Mutating a nanobody against an actinomycete NIPSNAP family protein

The starting design was a 120-residue nanobody set against the helices and neighboring strands of a NIPSNAP family protein from Actinomycetes. All structures and binding outcomes were computed, not measured in the lab.

Target: MFYEIRRENGFPGKGDDLARSMADQVIPVHEANGMTVLGSFRIPDEDAVVWIRRFTSVAEKVEILEAVHESAEWQGIEEAVAGVVKNSETTRLEALPGSALQ

Starting design: QVQLQESGGGSVQAGGSLRLSCVASGSISRIFLMDWYRQAPGKQRELVAGINIYGYTDYGDFVKGRFTISRDNAKNTVYLQMDSLKPEDTAVYYCAALPSIFSDPNDAYWGHGTQVTVSS

In silico complex, binder last:
């Protein structure tokens, strides 16, 4: 089991649009396809959103993302998302002993 | 499984223009993002420009309107029109491709680079 912090960097001036898109469209589509999303956050004073995901295995991650990519829901929103997200960064994390997230 | 080949580099005097091309080949059906990076000796690789499959673009701050990125999705080709070139633009220019919106820079395919030299 592992976690990911993913940062979505928005185009200049698109931070509010990015946050709305993430909350209303992107994250719900991922959850509908089986992803466990632990939280999502707007970074104050930046055009960026961070969200935290949990996976049981690399194989589960691949399967979920393939299902998202092929879903009609994702295909219906991809162009709009591509207009607010400039690039992204992902950091893989493993829980420390005693972490409240295990 | 994706191969990238840059072309169009060369030597030019300051104020001149060059047009770079990058052709993607291999087992590919769709490339979401195509980028140009550059690296001068002793410096870190830096983003020059990027364009996604829907035509949204991003430019490094140093570009300041001098370069224009474009792509031909049917040919899996990205172009970089470089105008008003300066000696500080001297670098190896690399093409990068990200197959999906879920990719990150560590998963990019990279070309071998093309040299751009701008003399004063």
């Amino acid at each position: 089991m592992f976690y990911e912090i993913r940062r979505e960097n928005g185009f200049p001036g698109k931070g509010d649009d990015l946050a709305r898109s993430m909350a209303d469209q992107v994250i719900p589509v991922h959850e509908a396809n089986g992803m466990t999303v632990l939280g999502s956050f707007r970074i104050p004073d930046e055009d960026a959103v961070v969200w935290i995901r949990r996976f049981t295995s690399v194989a589960e991650k691949v399967e979920i993302l393939e299902a998202v990519h092929e879903s009609a829901e994702w295909q219906g929103i991809e162009e709009a998302v591509a207009g607010v997200v400039k690039n992204s960064e992902t950091t893989r994390l493993e829980a420390l002993p005693g972490s409240a997230l295990q | 499984q994706v191969q990238l080949q840059e072309s169009g580099g060369g030597s030019v005097q300051a104020g001149g223009s060059l047009r770079l091309s990058c052709v993607a080949s291999g087992s590919i059906s769709r490339i979401f993002l195509m980028d140009w990076y550059r690296q001068a000796p002793g410096k870190q690789r830096e983003l020059v420009a990027g364009i996604n499959i829907y035509g949204y673009t991003d430019y490094g701050d140093f570009v300041k309107g001098r370069f224009t990125i474009s792509r031909d999705n049917a040919k899996n080709t990205v172009y970089l029109q470089m105008d008003s070139l300066k000696p500080e633009d001297t670098a190896v220019y690399y093409c990068a491709a990200l197959p999906s919106i879920f990719s990150d820079p560590n998963d990019a395919y990279w070309g071998h680079g093309t040299q751009v030299t701008v003399s004063s």

Numbering runs sequentially along each chain, not by an antibody scheme. In CDR1, R30 formed a salt bridge with target E78, and F32 rested on target A82. In CDR2, N52 hydrogen bonded to the backbone of that alanine, while Y54 hydrogen bonded to target E78 and lay against E78, E79 and A82. Y56 covered target F11, A82 and G83, and D58 met target K86. In CDR3, I101 touched target W74 and made a backbone hydrogen bond to target R6, while F102 sat among target L65, V68, H69 and W74. Every mutation was made in the nanobody and judged against the working design, the best one so far.

When F102->Q and P105->L were modeled in trial 1, the complex was essentially unaffected. Q102 kept target L65 and traded the ring's other contacts for hydrogen bonds to target H30 and, through the backbone, R6. L105 lost the proline's faint contact with target S88. The polar bonds may have offset the lost packing. Neither mutation was kept.

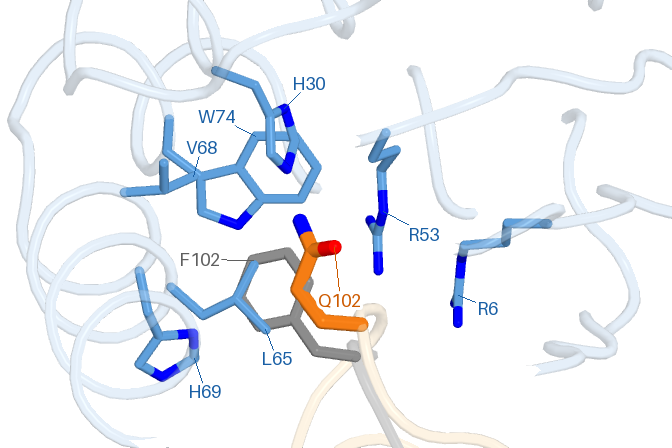
F102->Q near target R6, H30, L65 and W74, with the old side chain gray, the new one orange and target residues blue. Dashes in these pictures mark polar contacts in a single prediction; the text goes by what most predictions agree on, which may be fewer bonds.

Trial 2 combined Y54->S and I101->S, and the predicted call was far worse. No reliable pose emerged. Serine is too small to replace either the tyrosine's cover of target E78, E79 and A82 or the isoleucine's contact with target W74, but the two effects could not be separated.

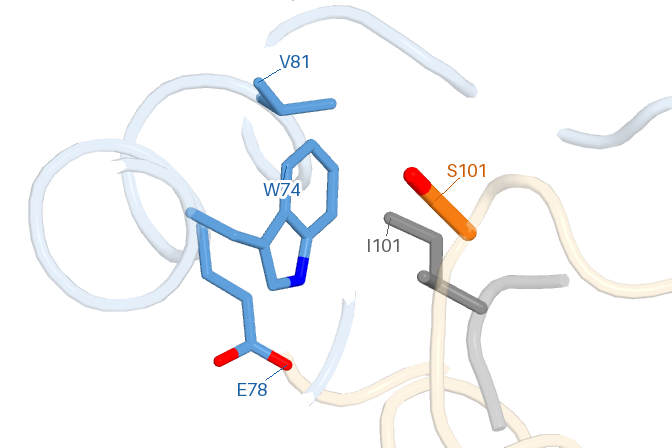
I101->S with target W74, E78 and V81.

Trial 3 tried Y54->N with I101->E, and modeled binding dropped sharply, with no dependable placement of the nanobody. Besides removing the ring at 54, the pair put a charge where a hydrocarbon had met target W74. Either could have been costly.

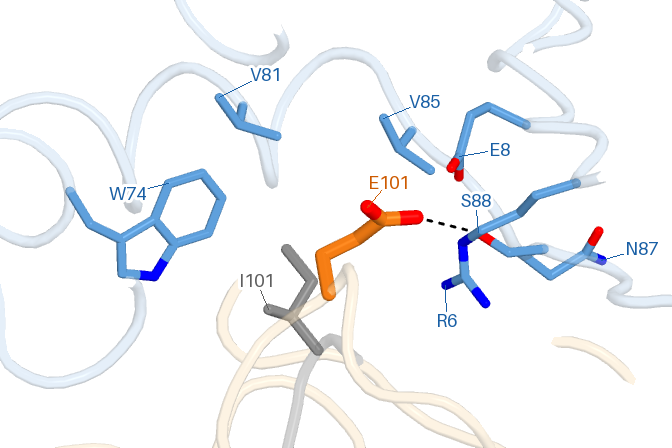
I101->E with target R6, E8, W74 and V81.

With F32->W and Y54->R in trial 4, the predicted complex was strongly destabilized and its pose uncertain. Both original residues had leaned on target A82. A larger ring at 32 might have crowded that spot, and a flexible arginine might have covered it poorly.

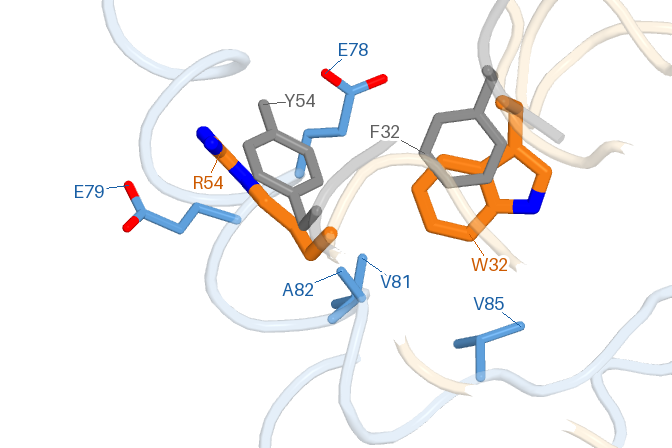
Y54->R and F32->W with target E78, E79 and A82.

For Y54->N alone, trial 5, the computed verdict was far worse, again without a trustworthy pose. Asparagine can hydrogen bond, but probably lacked the reach to target E78 and the flat face that tyrosine laid on the helix. This mutation was enough to account for trial 3, leaving the cost of E101 unknown.

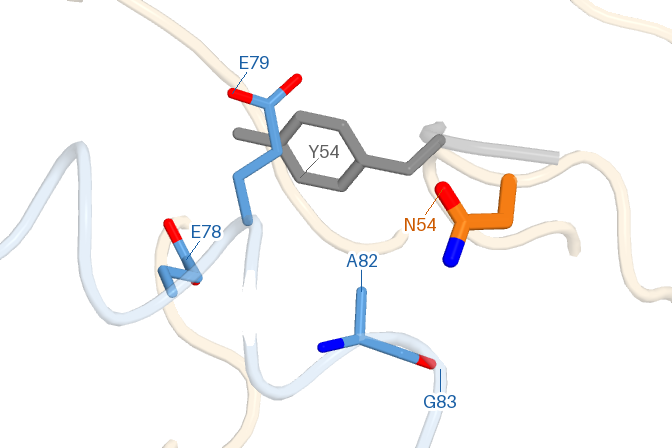
Y54->N with target E78, E79, A82 and G83.

Trial 6 tested N52->G, and predicted binding fell steeply. The nanobody could not be placed with confidence. Glycine has no side chain to bond to the backbone of target A82, and its flexibility may also have loosened CDR2.

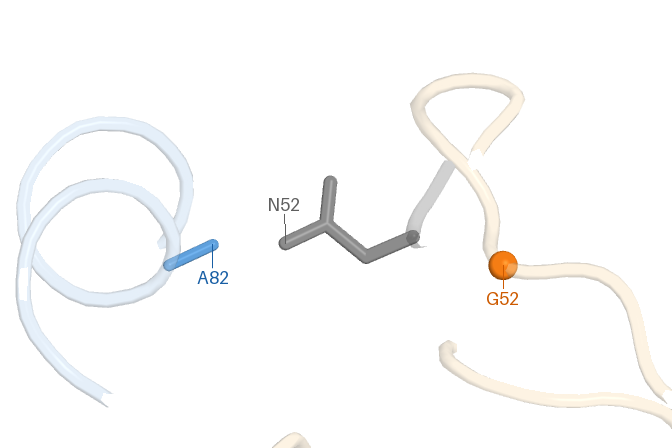
N52->G with target A82.

Modeling S103->F in trial 7 left the complex much less stable. The serine had only grazed target R6, whereas the phenylalanine lay on target L65 in a shifted pose. Nanobody R30 and P99 gained backbone hydrogen bonds to target H69, but N52 lost its bond to target A82, D58 left target K86, and F102 left L65. The bulky ring seemed to win its contact at the expense of CDR2's hold.

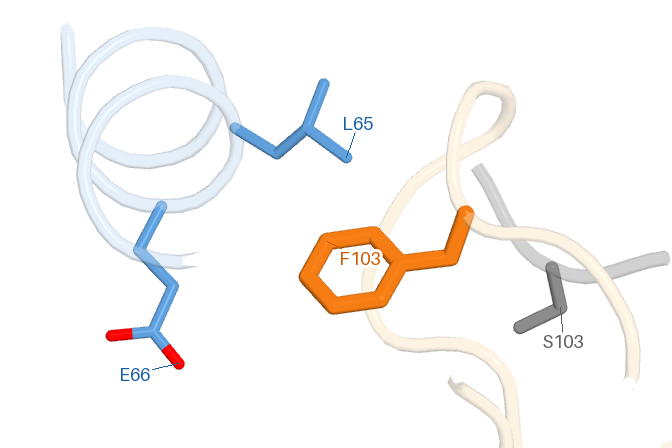
S103->F with target L65 and E66.

Trial 8 was Y54->R alone, and the prediction was far worse, with no settled pose. A positive charge might seem suited to target E78 and E79, yet arginine fared like asparagine. The tyrosine's shape and hydroxyl apparently mattered more than charge. Trial 4 could therefore be explained without blaming W32.

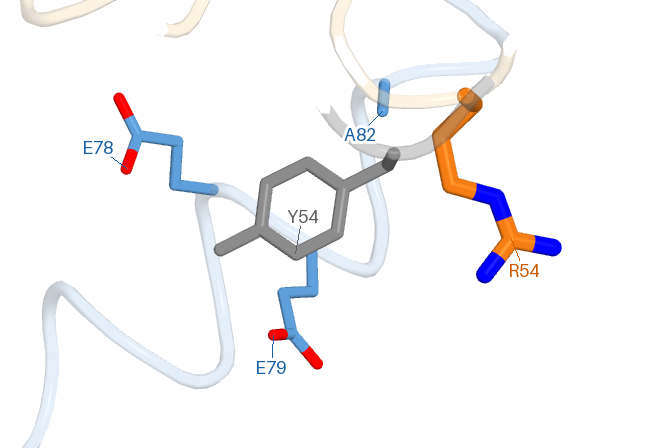
Y54->R with target E78, E79 and A82.

Trial 9 introduced L98->G and P105->E, and binding weakened in the model. Position 98 had no lasting target contact before or after, and E105 lost the proline's light touch on target S88. Nanobody I101 gained target V81 but lost its backbone bond to R6. Adding a glycine and removing a proline may have made CDR3 too flexible.

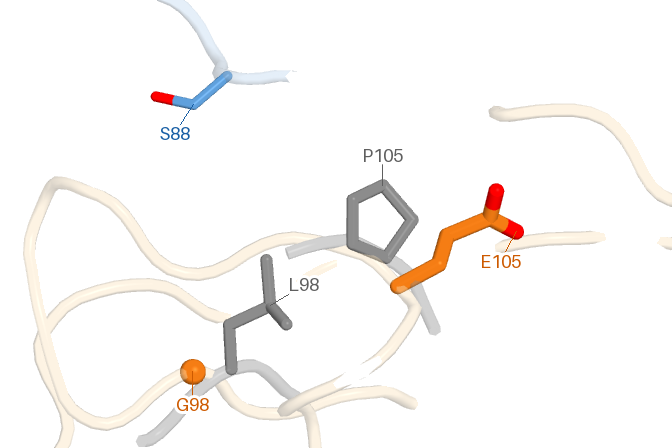
P105->E and L98->G with target S88.

When F102->M and S103->D were modeled in trial 10, the complex was stabilized. M102 kept target W74 and reached H30, leaving L65, V68 and H69. D103 formed a backbone hydrogen bond to target R6, whose positive charge may also favor an acid nearby. Elsewhere, nanobody S100 bonded to target H69, I101 reached target V85, and D104 met target T90. The loop seemed to have settled more fully, though neither mutation could be credited alone. The pair entered the working design.

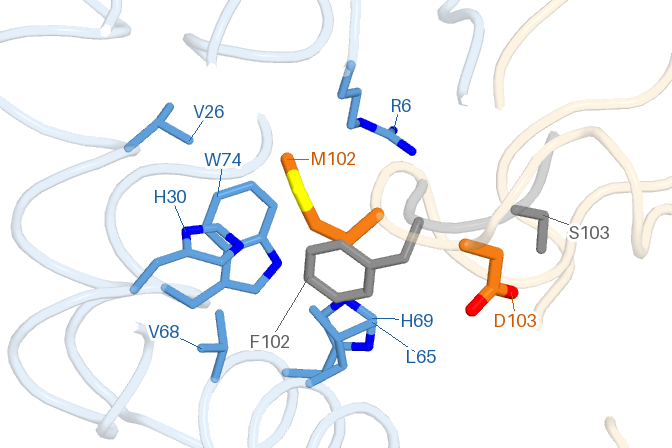
F102->M and S103->D with target R6, H30, L65 and W74.

S100->R, trial 11, drew a predicted call of better. Arginine gave up the serine's hydrogen bond to target H69 but still lay against that residue. The contacts did not explain the gain, although attraction to nearby target E66 was plausible. R100 was carried forward.

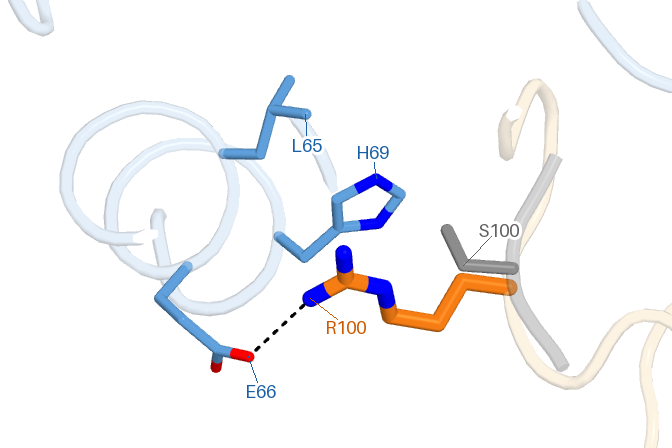
S100->R with target L65, E66 and H69.

Trial 12 tried I101->L with A108->Q, and modeled binding rose. L101 kept the hydrophobic contacts with target W74, V81 and A82, dropped E78, and restored the backbone bond to target R6, which had lapsed in the working design. Position 108 made no steady contact as either residue. Both mutations were kept, with their shares of the gain unresolved.

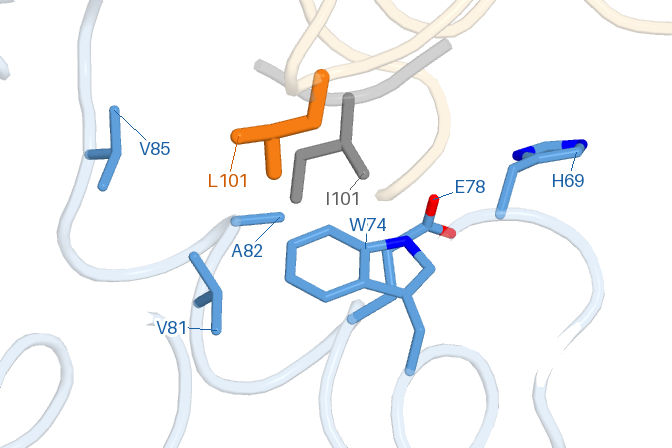
I101->L with target W74, E78, V81 and A82.

The reversal L101->I in trial 13 left the predicted complex about as stable. Isoleucine lost target A82 but held W74, V81 and the R6 bond, while nanobody M102 picked up target H69. Either branched hydrophobic residue seemed to fit, so leucine alone did not clearly explain the previous gain. L101 stayed.

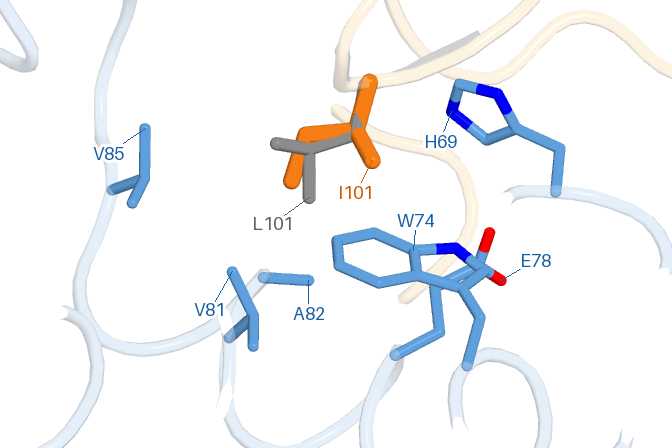
L101->I with target W74, V81 and A82.

Trial 14 paired N52->P with D103->R, and the computed result was far worse, with no credible pose. Proline could not supply the asparagine's bond to target A82, and arginine would bring a like charge toward target R6. The earlier result with N52->G made position 52 a sufficient suspect, so the effect of R103 remained uncertain.

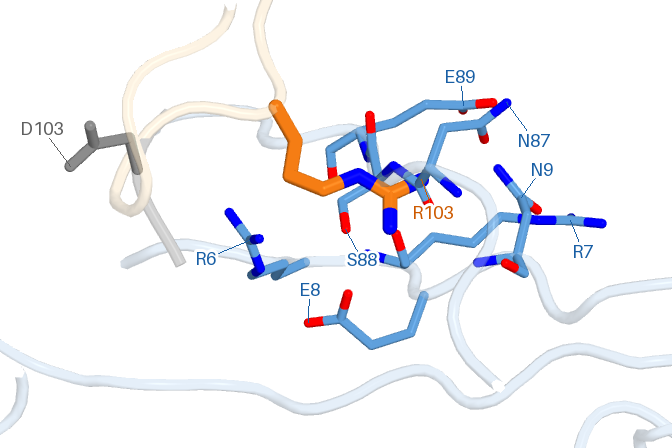
D103->R, laid onto the working design's pose, with target R6, E8 and S88.

With D103->E in trial 15, predicted binding declined. The charge was unchanged, but the longer residue only brushed target R6. Nanobody L101 also lost its R6 bond, M102 left target H30, and P105 left target S88. New contacts with target H69, E78 and E8 apparently did not compensate. Length seemed to matter here, and D103 stayed.

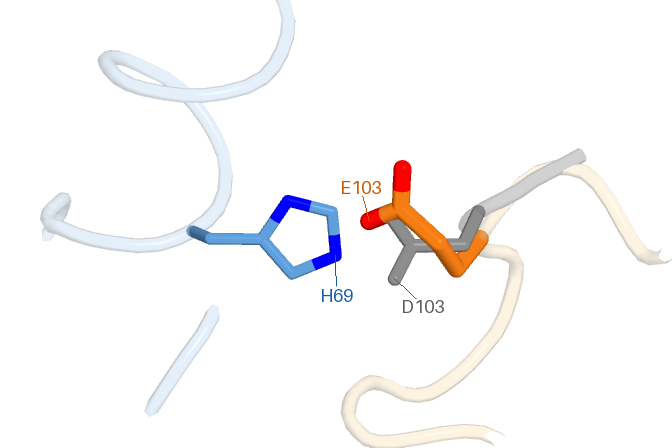
D103->E with target H69.

When L101->I and M102->F were modeled in trial 16, the complex was destabilized. F102 kept methionine's contacts with target V26, H30 and W74, added R6, E8, V81 and V85, and took over the backbone bond to R6 from position 101. I101 also lost target A82. Since L101->I alone had been neutral, the phenylalanine was the likelier cause. Its wider contacts did not explain the decline, though the rigid ring may have strained the loop.

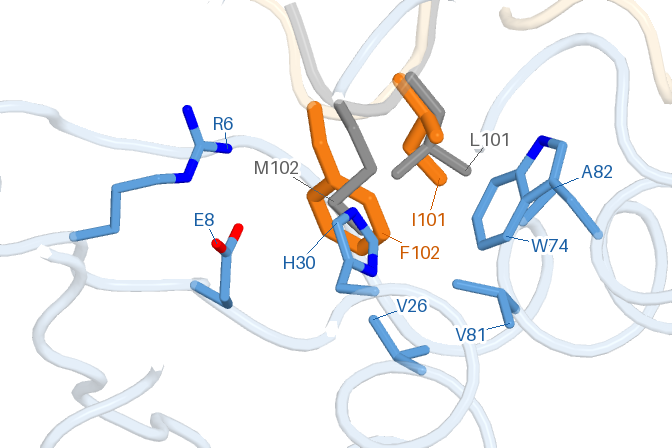
M102->F and L101->I with target R6, E8, V26, H30 and W74.

The best design was the one from trial 12, carrying S100->R, I101->L, F102->M, S103->D and A108->Q. Its predicted binding was far better than at the start, and its interface was modeled confidently.

Final design: QVQLQESGGGSVQAGGSLRLSCVASGSISRIFLMDWYRQAPGKQRELVAGINIYGYTDYGDFVKGRFTISRDNAKNTVYLQMDSLKPEDTAVYYCAALPRLMDDPNDQYWGHGTQVTVSS

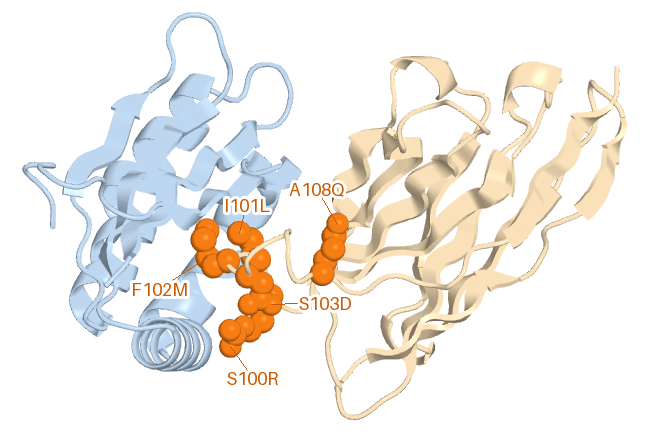
The final complex, with the target pale blue, the nanobody pale orange and side chains that differ from the start as orange spheres.

The original CDR1 and CDR2 contacts persisted. In this model, nanobody R100 formed a salt bridge with target E66, and D104 formed one with target K61 despite lying near the like-charged target E4. Nanobody P105 rested on target S88, and N106 bonded to the backbone of target T90.

Overall, the predictions favored keeping nanobody Y54 and N52 on the target's E78 to A82 helix, flanked by R30, F32 and Y56. In CDR3 they favored arginine at 100 near target E66 and H69, leucine or isoleucine at 101 against W74 and V81, flexible methionine at 102 against V26, H30 and W74, and a short aspartate at 103 beside R6. They disfavored replacing Y54 or N52, putting a ring or a longer acid at 103, and probably loosening CDR3 or restoring phenylalanine at 102 in the final loop.